Edits to a minibinder against dUTP diphosphatase

The target is dUTP diphosphatase: MKKYSEEFRDAMTDVEVVNISKNTLPEYTEEWDAGCDVRVDFSRITSDEPLKTKGDCQFLFENEVNPLKSFILEPRSRAIIPTGLFVCIPKGYEIQVRPRSGLSFKVGLTLINSPGTIDARYRDEVGLLVVNNGSEPVVITDGERIGQLVLKRVEFINWIVKRSVKEFSDQSDRGGGTGHSGVN

The starting minibinder is: SREEIRELEEQIRQVEKILERVERRKRKNGEHKVAIKRLRKLLARLRAALRKLRRRAEEEDADDDH

All structures and effects on binding described here are computed predictions, not measurements, and may be mistaken.

The first variant makes the binder edits Q11N and R21Y in helix 1. In the starting design, which is the initial baseline, Q11 rests against target L60 and R21 forms a salt bridge with target E74. The pair is expected to reduce affinity sharply. N11 still reaches L60, but Y21 makes no lasting contact, and binder V15, R25 and R45 each lose an interaction. Removing the charge that pairs with E74 is a likely cause.

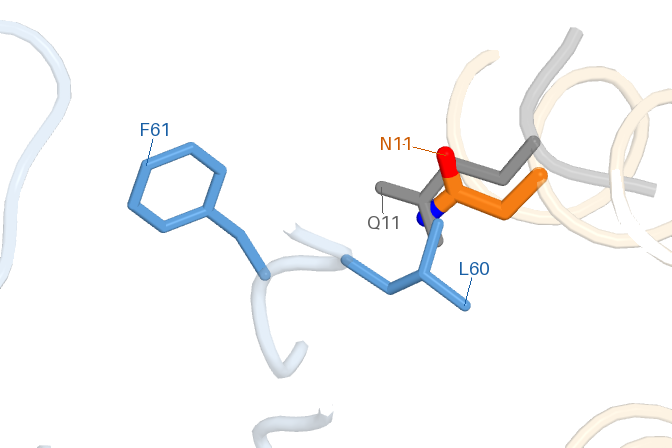
Q11N near target L60 and F61, with the old side chain in gray, the new one in orange and target residues in blue. Each close-up shows one of several predicted models, with close polar atoms joined by dashes; the text goes by what most predictions agree on, which may be fewer bonds.

R25N, in the binder's loop, comes with A35R in helix 2. Both original residues lie against target E136, and R25 also forms a salt bridge with it. A large reduction in affinity is expected. The binder cannot be placed reliably, so its new contacts are unknown. The missing charge pair, or crowding where arginine replaces a small alanine, could be responsible.

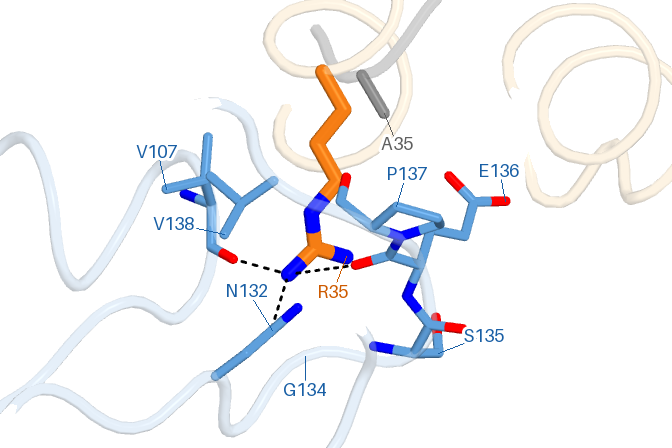
A35R with target V107, N132 and the stretch from G134 to V138.

V22D changes a helix 1 residue that touches target P137, while A49S changes a helix 2 residue beside target V65 and N66. This variant is expected to reduce affinity. D22 keeps the P137 contact but sits close to target E136, and S49 touches only N66. Repulsion between the two acids may outweigh the new bonds from binder R27 to target S135 and E136.

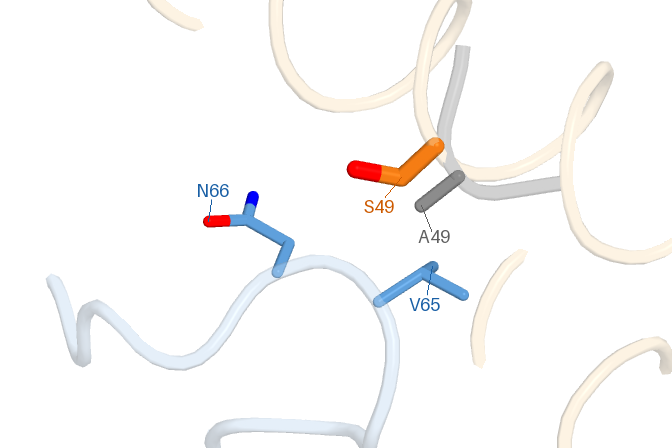
A49S beside target V65 and N66.

In helix 2, L39G removes a side chain that meets target V139, and R56S replaces the salt bridge partner of target E64. Together they are expected to reduce affinity greatly. Neither new residue holds a contact, and binder L42 loses touch with target I72. Glycine probably leaves a gap in the hydrophobic packing and may also loosen the helix.

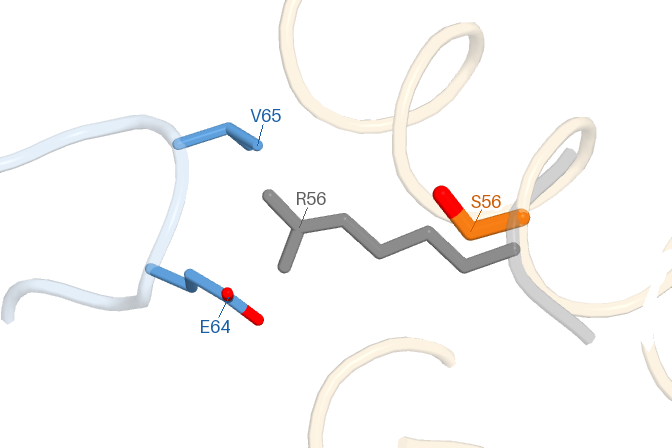
R56S near target E64 and V65.

Another helix 2 variant combines L42G and A49V. L42 nestles against target L60 and I72, and A49 against target V65 and N66. The expected result is reduced affinity. G42 has no stable contact, V49 meets target E62 instead, and binder R45 loses its hydrogen bonds to target N66, L68 and S70. Helix 1 gains contacts with target Q58 and F61, apparently without making up for these losses.

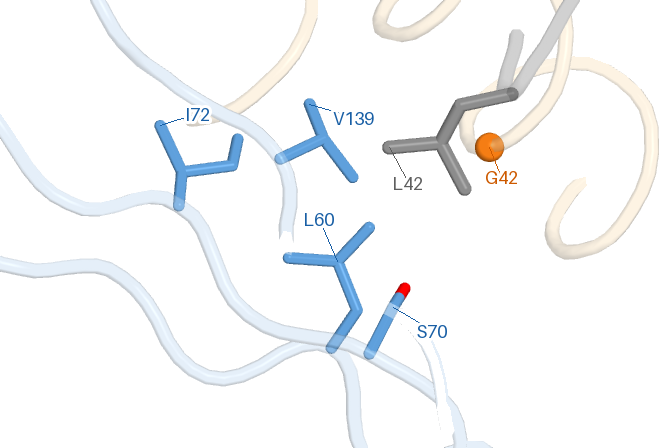
L42G among target L60, S70, I72 and V139.

Q11R and A35N alter the binder residues that touch target L60 and E136, respectively. They are expected to reduce affinity substantially. No dependable bound arrangement emerges, so contacts cannot explain the result. Both variants that enlarge A35 behave this way, which suggests limited room there, although each carries a second edit.

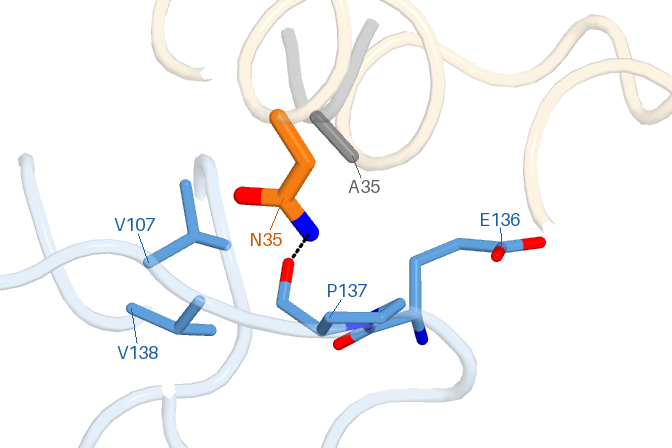
A35N with target V107, E136, P137 and V138.

L8Y and Q11F put aromatic rings on helix 1, where L8 only grazes target N63 and Q11 lies on target L60. Affinity is expected to be much reduced. Y8 contacts target N63 and hydrogen bonds to target N66, while F11 stays on L60. Binder R45 loses its bonds to N66 and the target L68 backbone, and binder V15 leaves L60. The bulky rings may displace existing interactions as they make their own.

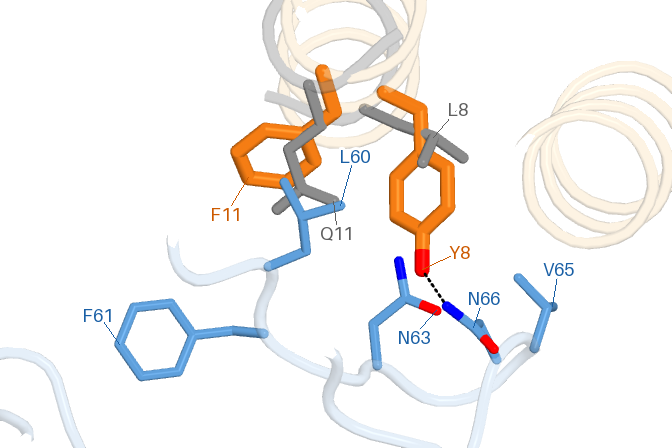
L8Y and Q11F near target L60, F61, N63, V65 and N66.

The next variant pairs L8K, at the binder's marginal contact with target N63, with A49M, where alanine meets target V65 and N66. It is expected to reduce affinity. K8 hydrogen bonds to the backbone of target F61 and E62, and M49 leans on E62. Binder R45 again loses its bond to N66, and binder E3 and E7 replace E4 near the like-charged target E64. The longer side chains may force a less favorable fit with this target loop.

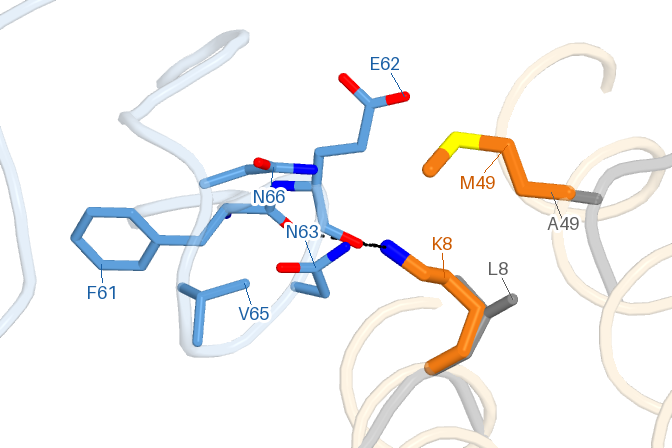
A49M and L8K with target F61, E62, N63, V65 and N66.

E31Y and L39Y both fall in helix 2. E31 touches target V107 and G134 and hydrogen bonds to the side chain and backbone of target S135, while L39 sits on target V139. These edits are expected to reduce affinity severely. The binder's position is too uncertain to assign contacts. Tyrosine may be unable to reproduce glutamate's bonds, or may be too large for the leucine site.

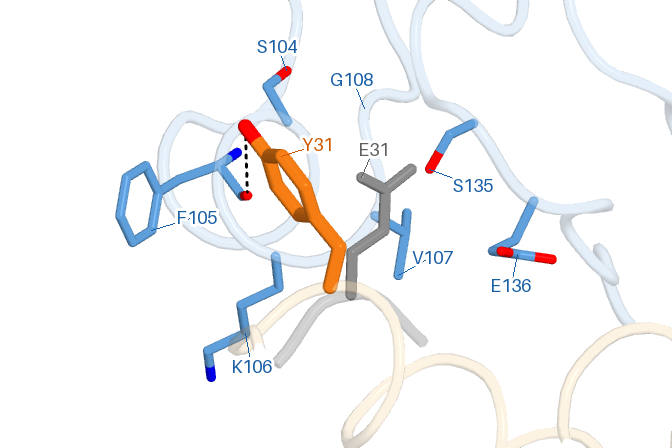
E31Y near target S104 to G108, S135 and E136.

Q14I changes a helix 1 residue that only brushes target Q58 and L60, and D63R changes a helix 2 residue with no persistent contact. This variant is expected to enhance affinity, and it becomes the baseline. I14 settles against Q58 and binder Q11 gains a hydrogen bond to the target F61 backbone, although binder V15 and A49 lose contact with target L60 and V65, respectively. Isoleucine plausibly improves the local fit. R63 stays unengaged, but its charge could suit this acidic site, so neither edit can take sole credit.

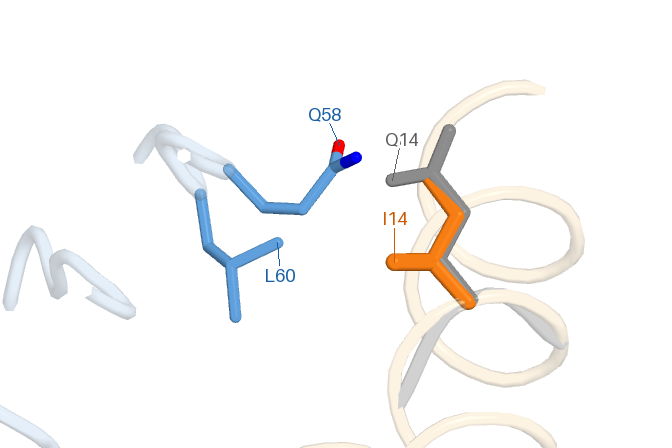
Q14I beside target Q58 and L60.

On this baseline, S1D alters the binder's N-terminus, which just reaches target E64, and L53Y alters a helix 2 residue lying against target E64 and V65. A steep reduction in affinity is expected. D1 makes no regular contact, while Y53 touches target N63 and V65 and bonds to the E64 backbone. Binder R45 loses its hydrogen bond to target S70. The larger ring or the added negative charge may be unfavorable, but the contacts do not explain the size of the effect.

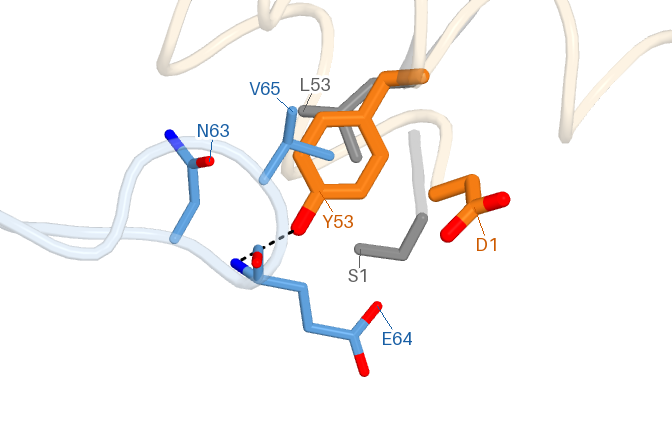
L53Y and S1D near target N63, E64 and V65.

L8A shortens the helix 1 residue at the fringe of target N63, and K52I replaces a helix 2 lysine resting on target V65. The combination is expected to enhance affinity, and both edits join the baseline. A8 remains at the fringe and I52 keeps the V65 contact. Binder A49 returns to V65, while binder E4 gains contact with N63 and a bond to the target E64 backbone. Isoleucine is probably a better partner for nonpolar valine, and alanine may give the target loop room to settle.

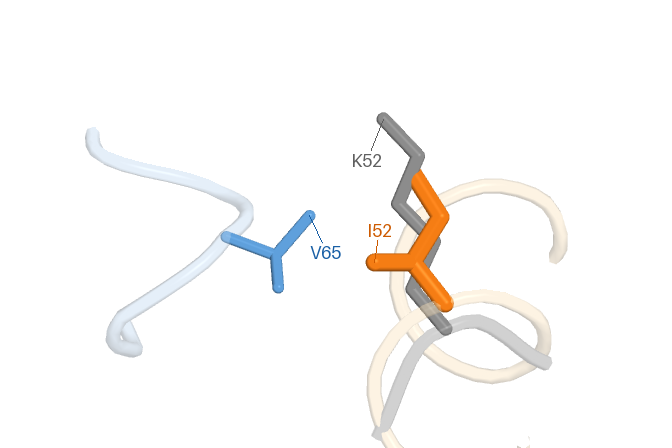
K52I beside target V65.

Q11N is next combined with V22M in helix 1. Q11 now touches target L60 and bonds to the target F61 backbone, and V22 meets target P137. The variant is expected to reduce affinity. N11 preserves both interactions, and M22 extends across target E136 and P137. Binder R38, however, loses its packing and backbone hydrogen bond with target V139, suggesting that methionine's extra length disturbs the neighboring fit.

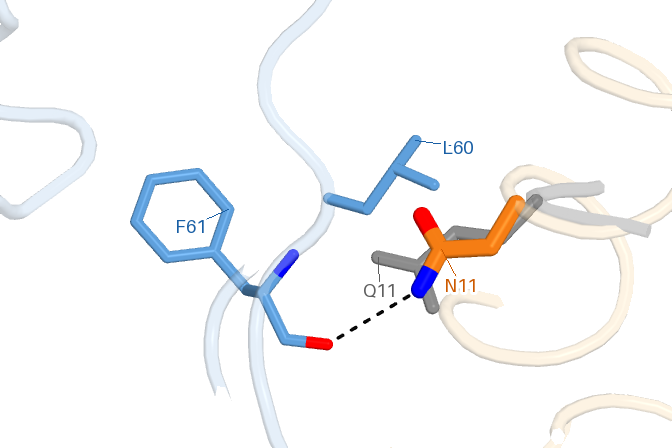
Q11N with target L60 and F61.

Another variant couples Q11N, at the same contact with target L60 and F61, with R56M, which replaces the helix 2 arginine paired with target E64. Affinity is expected to stay about the same, and the baseline is kept. N11 again preserves its interactions, and M56 lies against E64 without a salt bridge. That charge pair therefore seems dispensable here, unless the two edits offset each other.

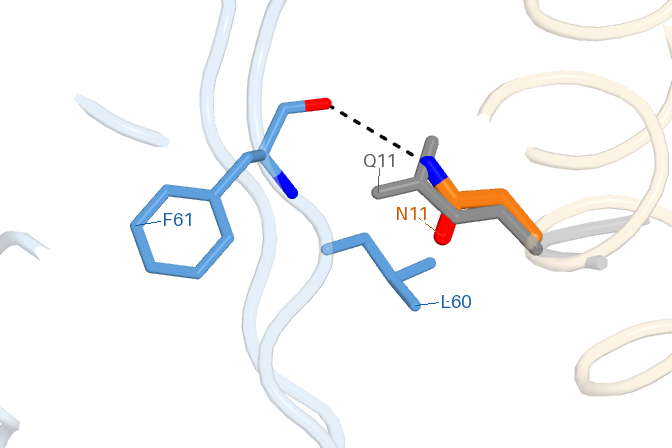
Q11N alongside target L60 and F61.

E31H and L39E revisit helix 2, where E31 touches target G134 and hydrogen bonds to target S135, and L39 covers target V139. They are expected to reduce affinity markedly. H31 has no sustained contact, and although E39 still meets V139, binder R38 no longer rests on it. Losing the S135 bonds and placing a charge against a nonpolar side chain are both plausible costs.

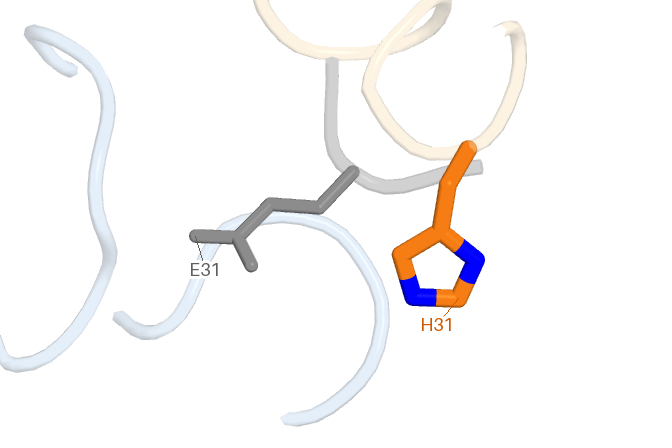
E31H, with the old binder laid onto the new pose and no target residue close enough to draw.

The best design carries L8A, Q14I, K52I and D63R, and is expected to enhance affinity greatly over the start: SREEIREAEEQIRIVEKILERVERRKRKNGEHKVAIKRLRKLLARLRAALRILRRRAEEEDARDDH

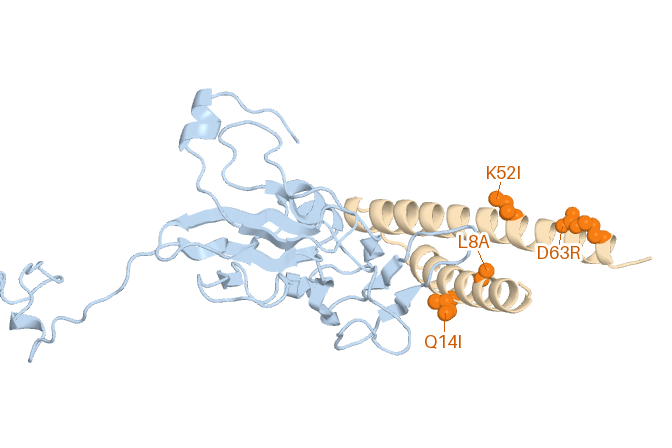
The final complex, with the target in pale blue, the binder in pale orange and the changed side chains as orange spheres.

The predictions favor a hydrophobic center, with binder I18, V22, L39 and L42 covering target L60, I72, P137 and V139. They also favor aliphatic side chains at binder positions 49, 52 and 53 around target V65, and at position 14 against target Q58. Polar contacts surround this center. An amide at binder position 11 bonds to the target F61 backbone, binder E31 to target S135, and binder R45 to target N66 and S70. Binder R21 pairs with target E74, binder R25 and R27 with target E136, and binder R38 with target E144, while the charge at binder position 56 appears less important.

Since every edit comes paired with another, preferences at single positions remain inferences. On the binder, the predictions favor keeping positions 8, 35 and 49 small. They argue against glycine at 39 or 42, acidic side chains at 22 or 39, a longer side chain at 22, and aromatic replacements at 8, 11, 21, 31, 39 or 53. A new contact is generally not expected to help when it costs the hydrogen bonds of binder E31, R38 or R45.